Biochemist: This site on a glutaredoxin from Pseudomonadota mixes exposed aromatic rings and a methionine with charged side chains and open backbone. How does a nanobody cover the greasy parts while satisfying the polar ones?

The target is MSNIIIYTSTFCPYCTMAKRLLDKKGAVYSEINVDAEPGLRQEMVLKTKRRTVPQIYIGDFHVGGFDDLYALEQQSRLDPLLTS

The starting nanobody is EVQLVESGGGLVQPGGSLTLSCAASGFTFSFALMAWYRQAPGKKRELVAYIDIFRTANYMDSVKGRFTISRDNAKNSVYLQMNSLRAEDTAVYYCAKLEEGADIEDPDEIKYWGQGTLVTVSS

The predicted pose of the binder on its target:
């Protein structure tokens, strides 16, 4: 029952794909759109050390971007993280 | 090194059909969003269609119902089937690899392009 957070922006096809993957898994996540308020992108950068979206957390674990999330799925490692 | 090589362009009559192909190398193709753009004489390069890793396609309004984008991950290839071609479809068509974080509606943010293949629709 880990909290899932995804950082996104308004026109982000890779963010859409990340959300679709999580939706297919039945995961519930909170979305933080870095374009919604001034300073949110900088807060993401300080937390993640990454400037790009998406950025995904499962609990305290920083998964990374879409390619990192999808790599976990291809390795059959994503489901265990989502259900723990 | 990322390489994108388009083929299949040519001269076709209005109402005709063409299939464009793009062979990709130098990256993990199955993880990437792929797109077709086009540039008509005197105009800015514009997004035509893109396809995600789940094979969900997106199209500009003027090509919906006429064009179909598809991908074959075993062949590292993306295709554009163009049907019911019109004179206004005349352009150089470019394959592109879409990067995370790039604004796909701004061609200046696209890093990886093919050399282009010319499609001419004329009677």
């Amino acid at each position: 029952m880990s909290n899932i957070i995804i950082y996104t922006s308004t026109f982000c096809p890779y963010c859409t794909m990340a959300k679709r993957l999580l939706d297919k898994k039945g995961a519930v996540y909170s979305e933080i759109n870095v374009d919604a308020e001034p300073g949110l992108r900088q807060e993401m950068v300080l937390k993640t050390k990454r400037r790009t979206v998406p950025q995904i957390y499962i609990g305290d674990f920083h998964v990374g971007g879409f390619d990192d999330l999808y790599a976990l799925e291809q390795q059959s490692r994503l489901d265990p993280l989502l259900t723990s | 090194e990322v390489q994108l090589v388009e083929s299949g362009g040519g001269l076709v009559q209005p109402g005709g059909s063409l299939t464009l192909s793009c062979a990709a190398s130098g990256f993990t193709f199955s993880f990437a969003l792929m797109a077709w753009y086009r540039q008509a004489p005197g105009k800015k390069r514009e997004l035509v269609a893109y396809i995600d890793i789940f094979r969900t396609a997106n199209y500009m309004d003027s090509v919906k119902g006429r064009f179909t984008i598809s991908r074959d991950n075993a062949k590292n290839s993306v295709y554009l089937q163009m049907n019911s071609l019109r004179a206004e479809d005349t352009a150089v068509y470019y394959c592109a690899k879409l990067e995370e974080g790039a604004d796909i509606e701004d061609p200046d943010e696209i890093k990886y392009w093919g050399q282009g293949t010319l499609v001419t629709v004329s009677s």

Structural biologist: We can compare variants, each against the current lead. The structures and binding effects all come from a prediction model, so they are plausible guesses rather than measurements. Numbering is sequential along each chain, with no antibody scheme.

Biochemist: The first round is D52Q/T56E, in CDR2. What do those residues touch?

Structural biologist: Binder Asp52 rests on target Met17 and forms a salt bridge with target Arg20, to which binder Thr56 hydrogen-bonds. The variant is less likely to bind, by the model. It has no reliable docked position, so I can only suspect that a glutamate nearby cannot replace the lost aspartate.

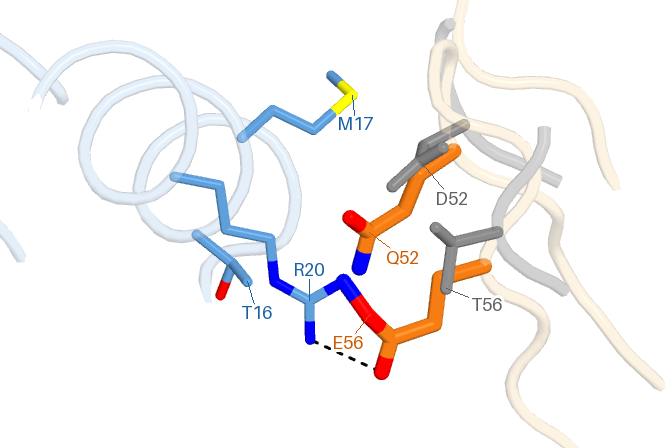
D52Q/T56E, with old side chains in gray, new ones in orange, and target Thr16, Met17 and Arg20 in blue. Each close-up shows one of several predicted models, with close polar atoms joined by dashes; a bond that most other predictions lack is treated as absent in the text.

Biochemist: What about L33Y/L98F?

Structural biologist: Leu33 in CDR1 lies against target Pro13, Tyr14 and Met17, and both it and Leu98 in CDR3 hydrogen-bond to that tyrosine through their backbones. Predicted binding is weaker. The model settles on no clear arrangement; perhaps the added rings crowd this patch.

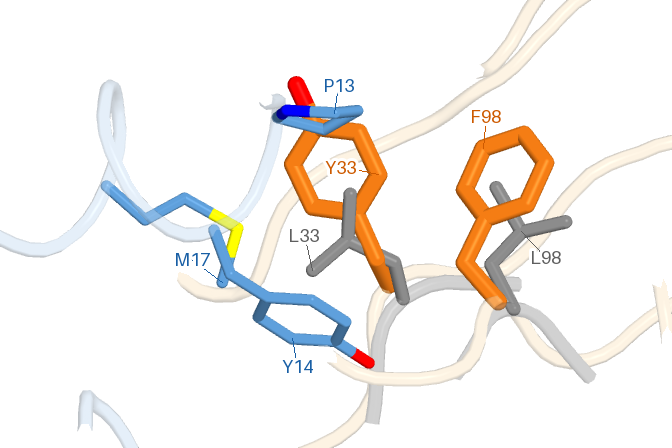
L33Y/L98F beside target Pro13, Tyr14 and Met17.

Biochemist: And E100D, in CDR3?

Structural biologist: Binder Glu100 contacts target Tyr14 and Phe66 and hydrogen-bonds to the backbone of target Phe66 and Asp67, despite the latter's like charge. Predicted affinity decreases. The resulting geometry is uncertain, but a shorter side chain may reach that backbone less comfortably.

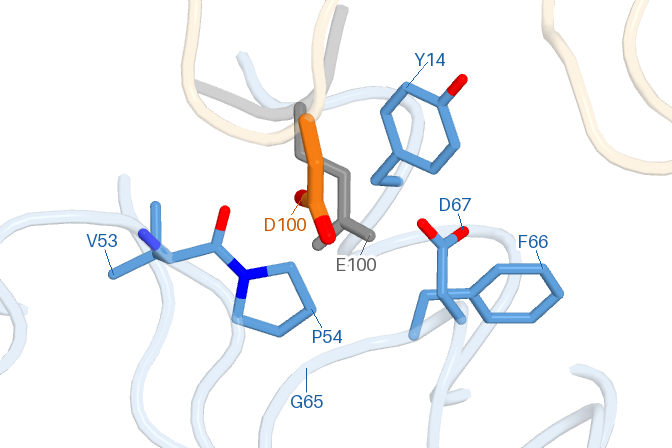
E100D with target Tyr14, Gly65, Phe66 and Asp67.

Biochemist: How does E99D/G101Q fare?

Structural biologist: Binder Glu99 only grazes target Tyr14, as binder Gly101 does target Val53. The pair is predicted to be damaging. No dependable complex emerges, and such light contacts don't explain the loss; the shape of CDR3 might.

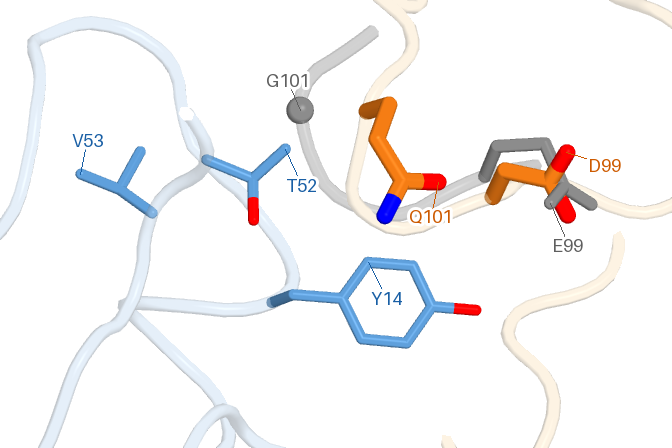
E99D/G101Q near target Tyr14, Thr52 and Val53.

Biochemist: Y50F removes a hydroxyl from CDR2. What follows?

Structural biologist: Binder Tyr50 sits against target Pro13. The edit is predicted to be tolerated, with no clear gain, so the starting design remains the current lead. Phenylalanine keeps the contact, suggesting that the ring is what the proline needs.

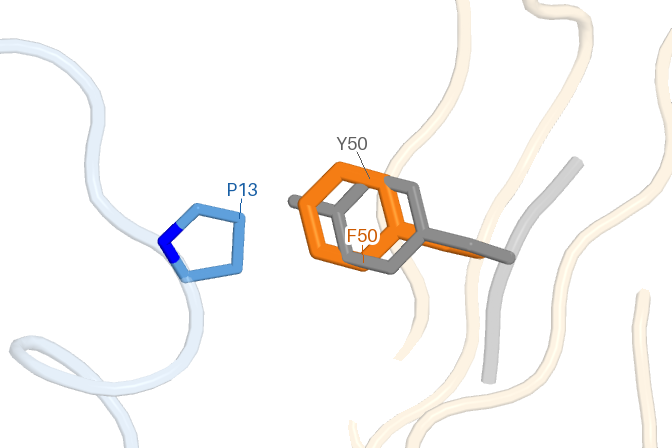
Y50F next to target Pro13.

Biochemist: What does L33V do?

Structural biologist: It shortens the binder leucine that meets target Pro13, Tyr14 and Met17. Predicted binding is much stronger, and this becomes the current lead. Valine keeps those contacts and the backbone hydrogen bond, while binder Phe54 gains target Phe66 and Tyr70, and binder Leu98 gains target Pro13. In this background, the smaller residue may let its neighbours settle closer.

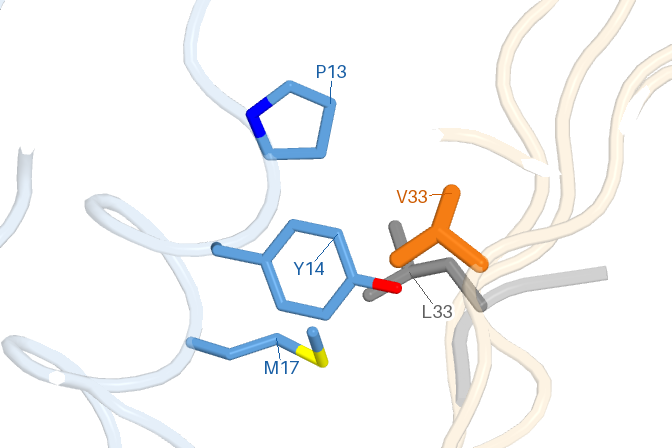
L33V among target Pro13, Tyr14 and Met17.

Biochemist: With that valine carried forward, what about T56D?

Structural biologist: Binder Thr56 hydrogen-bonds to target Arg20. Predicted affinity is essentially unchanged, and threonine stays. Aspartate makes a salt bridge instead, but the cost of pulling water off a charge may cancel the benefit.

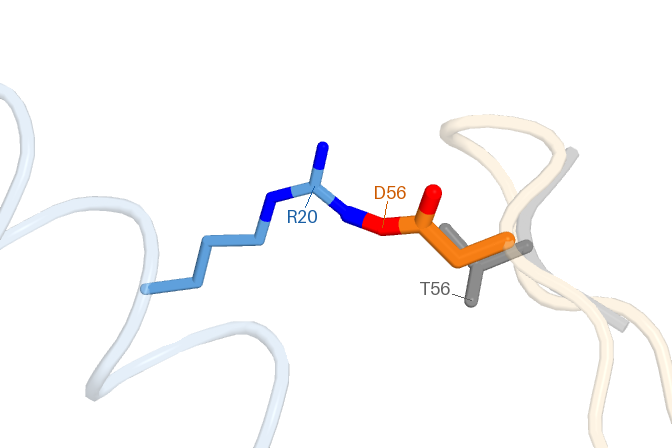
T56D alongside target Arg20.

Biochemist: And I104L, in CDR3?

Structural biologist: Binder Ile104 lies on target Phe11 and Pro13 and shares a backbone-to-backbone hydrogen bond with the phenylalanine. The variant is far inferior by the score. Leucine retains only the proline contact. Binder Val33 also loses its hydrogen bond, Asp52 its salt bridge, and Leu98 its contact with target Pro13. Isoleucine's branch near the backbone may hold the loop in a shape that seats the whole interface.

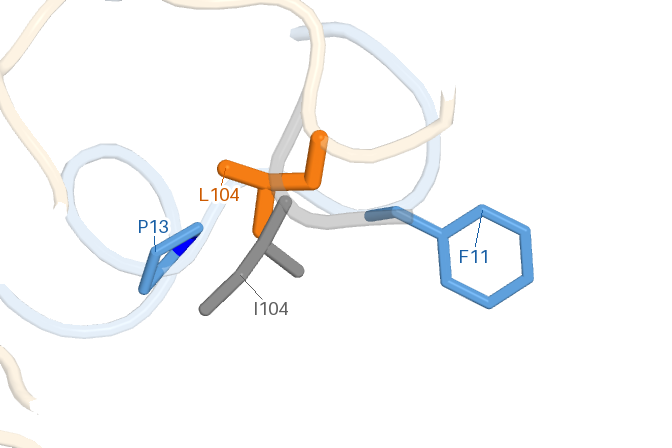
I104L with target Phe11 and Pro13.

Biochemist: What happens with I53Y?

Structural biologist: Ile53 in CDR2 covers a hydrophobic patch of target Met17, Phe66 and Tyr70. Predicted affinity decreases. Tyrosine keeps only target Tyr70, binder Phe54 shifts from the aromatic rings to target Arg20, and binder Asp52 loses its salt bridge. Although binder Phe31 gains target Phe66, the larger residue seems to fit poorly among these neighbours.

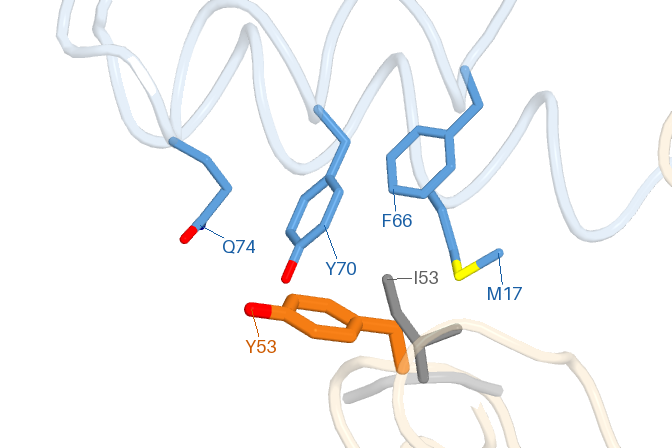
I53Y near target Met17, Phe66, Tyr70 and Gln74.

Biochemist: How about F31D/N58W?

Structural biologist: Phe31 in CDR1 leans on target Tyr70 and Gln74, while Asn58 in CDR2 has no consistent partner. This variant is more likely to bind, by the model, and becomes the current lead. Binder Trp58 meets target Phe11, as do binder Tyr50 and framework Leu47. Binder Asp31 merely brushes target Tyr14, and CDR3 gives up some packing and a backbone hydrogen bond. The new hydrophobic cluster plausibly outweighs those losses, though neither edit is tested alone.

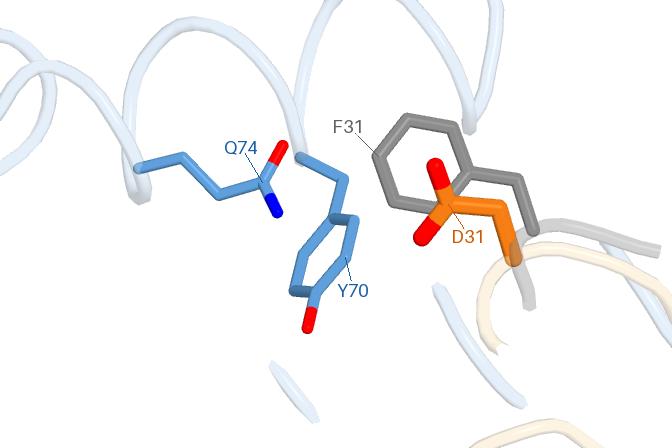
F31D beside target Tyr70 and Gln74.

Biochemist: From there, what does T56D/W58D give?

Structural biologist: Binder Thr56 touches and hydrogen-bonds to target Arg20, and binder Trp58 covers target Phe11. Predicted binding is weaker. Binder Asp56 forms a salt bridge with the arginine, but Asp58 hardly reaches the phenylalanine, and binder Val33 loses target Met17. Since T56D is neutral in an earlier round, losing the tryptophan is the likelier cause.

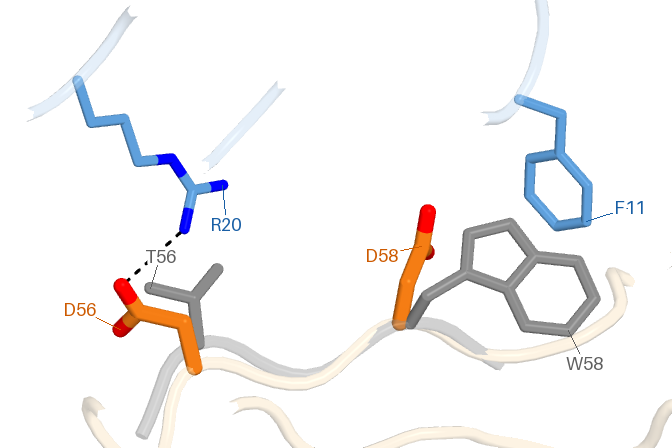
T56D/W58D with target Phe11 and Arg20.

Biochemist: And D52M/G101H?

Structural biologist: Binder Asp52 contacts target Met17 and pairs with target Arg20; binder Gly101 skims target Thr52 and Val53. Predicted affinity decreases sharply. Methionine touches target Pro13, Thr16 and Met17, and histidine hydrogen-bonds to target Thr52, but the salt bridge is gone and binder Phe54 leaves target Met17 and Phe66. Either the lost charge or the added bulk could be responsible.

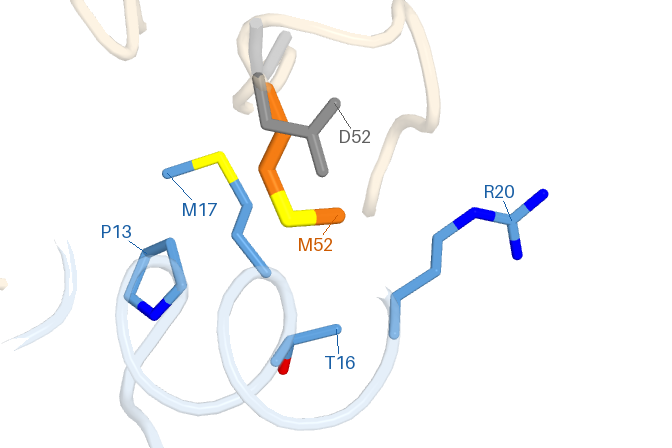
D52M amid target Pro13, Thr16, Met17 and Arg20.

Biochemist: What of E99A/G101I?

Structural biologist: Binder Glu99 lightly touches target Tyr14, and binder Gly101 still skims target Thr52 and Val53. The variant is inferior by the score. Both replacements make similarly faint contacts, while binder Glu100 loses target Pro54. Perhaps the loop needs glycine's backbone freedom, but that edit is never isolated.

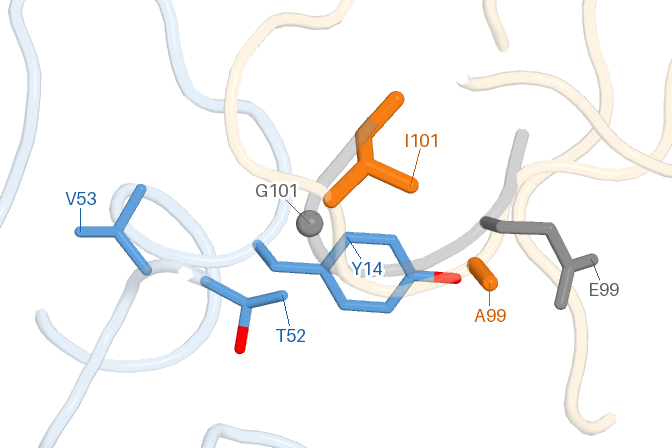
E99A/G101I beside target Tyr14, Thr52 and Val53.

Biochemist: How does D31P/I53N compare?

Structural biologist: Binder Asp31 is at the edge of target Tyr14, and binder Ile53 sits on target Met17, Phe66 and Tyr70. The combination is predicted to be damaging. Binder Pro31 and Ser30 engage target Tyr70, but the asparagine scarcely meets the patch, and binder Phe54 moves from the aromatic rings to target Arg20 and Leu21. A small polar amide is probably a poor cover for this greasy surface.

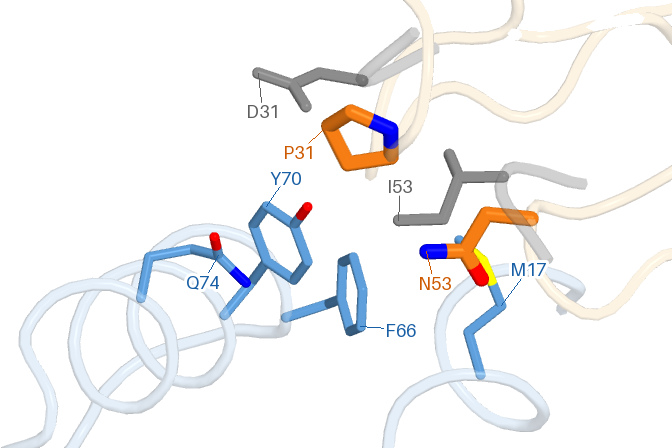
D31P/I53N with target Met17, Phe66, Tyr70 and Gln74.

Biochemist: What about V33L/A57T?

Structural biologist: Binder Val33 contacts target Tyr14 and Met17, with a backbone hydrogen bond to the tyrosine; Ala57 in CDR2 has no lasting contact. Predicted affinity increases, making this the current lead. Leucine touches both residues and target Pro13, without that bond, and binder Asp31 now hydrogen-bonds to target Tyr70 and Gln74. Binder Phe54 and Glu100 lose some packing, and Thr57 finds no steady partner. The contacts don't settle why this differs from the L33V round: the preferred size may depend on the intervening edits, or threonine may help indirectly.

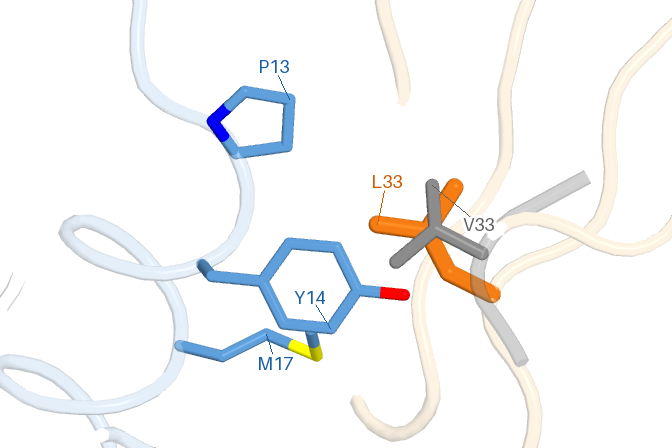
V33L against target Pro13, Tyr14 and Met17.

Biochemist: On that background, what does D31N/E100D do?

Structural biologist: Binder Asp31 has those new hydrogen bonds, and binder Glu100 lies along target Tyr14, Gly65, Phe66 and Asp67. The variant is less likely to bind, by the model. Asparagine only grazes target Tyr70 and Gln74. Aspartate still bonds to the target backbone but loses target Gly65, and binder positions 99 and 100 lose their backbone hydrogen bonds to target Tyr14. Binder Phe54 also leaves target Lys24. Both edits may contribute, and the earlier E100D result suggests that reach matters.

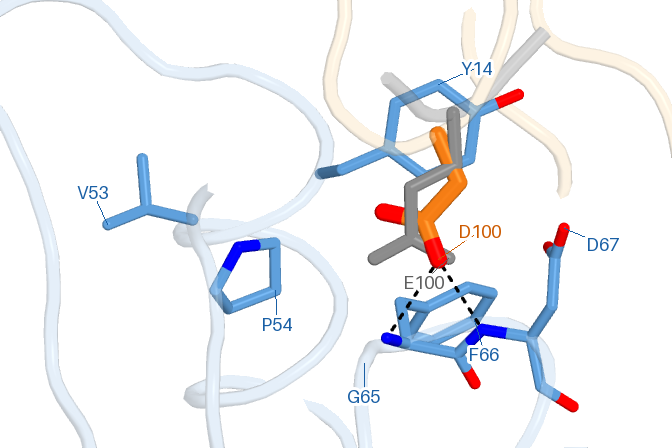
E100D near target Tyr14, Gly65, Phe66 and Asp67.

Biochemist: And I53Y/L98M?

Structural biologist: Binder Ile53 covers target Met17, Phe66 and Tyr70, and the backbone of binder Leu98 bonds to target Tyr14. Predicted binding is about the same, so neither edit is kept. Tyrosine now spans the patch and hydrogen-bonds to target Asp67, and both new residues touch target Tyr14. Binder Phe54 regains the aromatic rings, but binder Asp31 loses target Tyr70 and binder Leu33 loses target Met17. Gains and losses seem to balance, so tyrosine's fit probably depends on its neighbours.

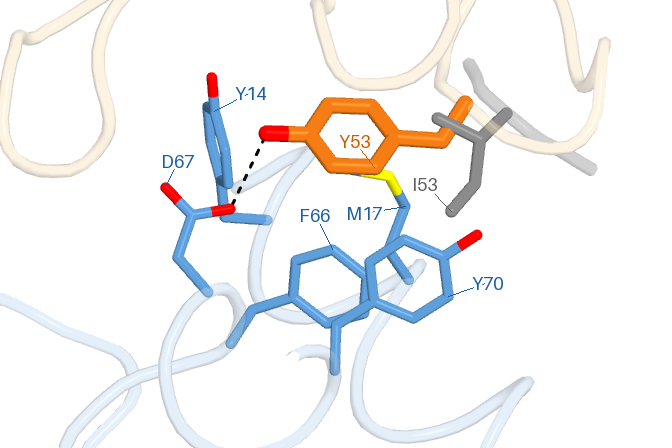
I53Y among target Tyr14, Met17, Phe66, Asp67 and Tyr70.

Biochemist: What happens with I53V/E105Y?

Structural biologist: Binder Ile53 occupies that same patch, and Glu105 in CDR3 rests against target Phe11. The pair is predicted to be severely damaging. Valine no longer reaches target Tyr70, while the new tyrosine keeps target Phe11. Binder Tyr50 loses that phenylalanine, binder Asp31 loses its bond to target Tyr70, and binder Phe54 trades target Lys24 for Phe66 and Tyr70. Thinner coverage of the patch or crowding by the new ring could explain it.

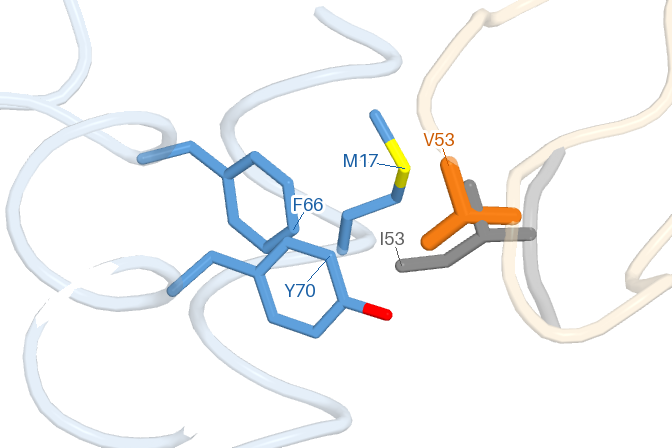
I53V beside target Met17, Phe66 and Tyr70.

Biochemist: Which design comes out best overall?

Structural biologist: The one from the V33L/A57T round. It differs from the start by F31D/A57T/N58W, its predicted binding is much stronger, and its interface is modelled with confidence.

Its sequence is EVQLVESGGGLVQPGGSLTLSCAASGFTFSDALMAWYRQAPGKKRELVAYIDIFRTTWYMDSVKGRFTISRDNAKNSVYLQMNSLRAEDTAVYYCAKLEEGADIEDPDEIKYWGQGTLVTVSS

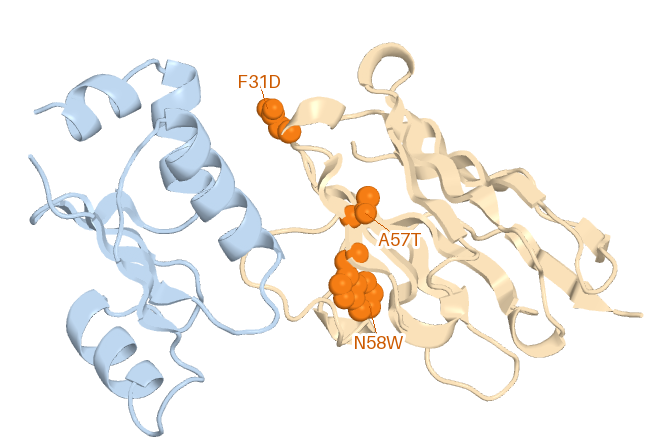
The whole final complex, with the target pale blue, the binder pale orange, and side chains that differ from the start as orange spheres.

Biochemist: So what does this target want from a binder?

Structural biologist: The predictions favor hydrophobic cover across the site. Around target Phe11 and Pro13, that means aromatic rings at binder positions 50 and 58, support from Leu47, and isoleucine at 104. Over target Tyr14, Met17, Phe66 and Tyr70, it means leucine or valine at binder position 33, depending on context, and a substantial hydrophobic residue at 53, most consistently isoleucine, beside Phe54.

For the polar groups, they favor binder Glu100 reaching the backbone of target Phe66 and Asp67, with the CDR3 backbone bonding to target Tyr14. Binder Asp31 suits target Tyr70 and Gln74, and threonine or aspartate at binder position 56 suits target Arg20. They also favor keeping binder Asp52, although its salt bridge is absent from the final model.

In the binder, they argue against leucine at 104 and aspartate at 100, conservative as both look. More tentatively, because the evidence comes from paired edits, they discourage replacing Gly101, adding rings at 33, 98 or 105, and putting small polar residues at 53 or 58.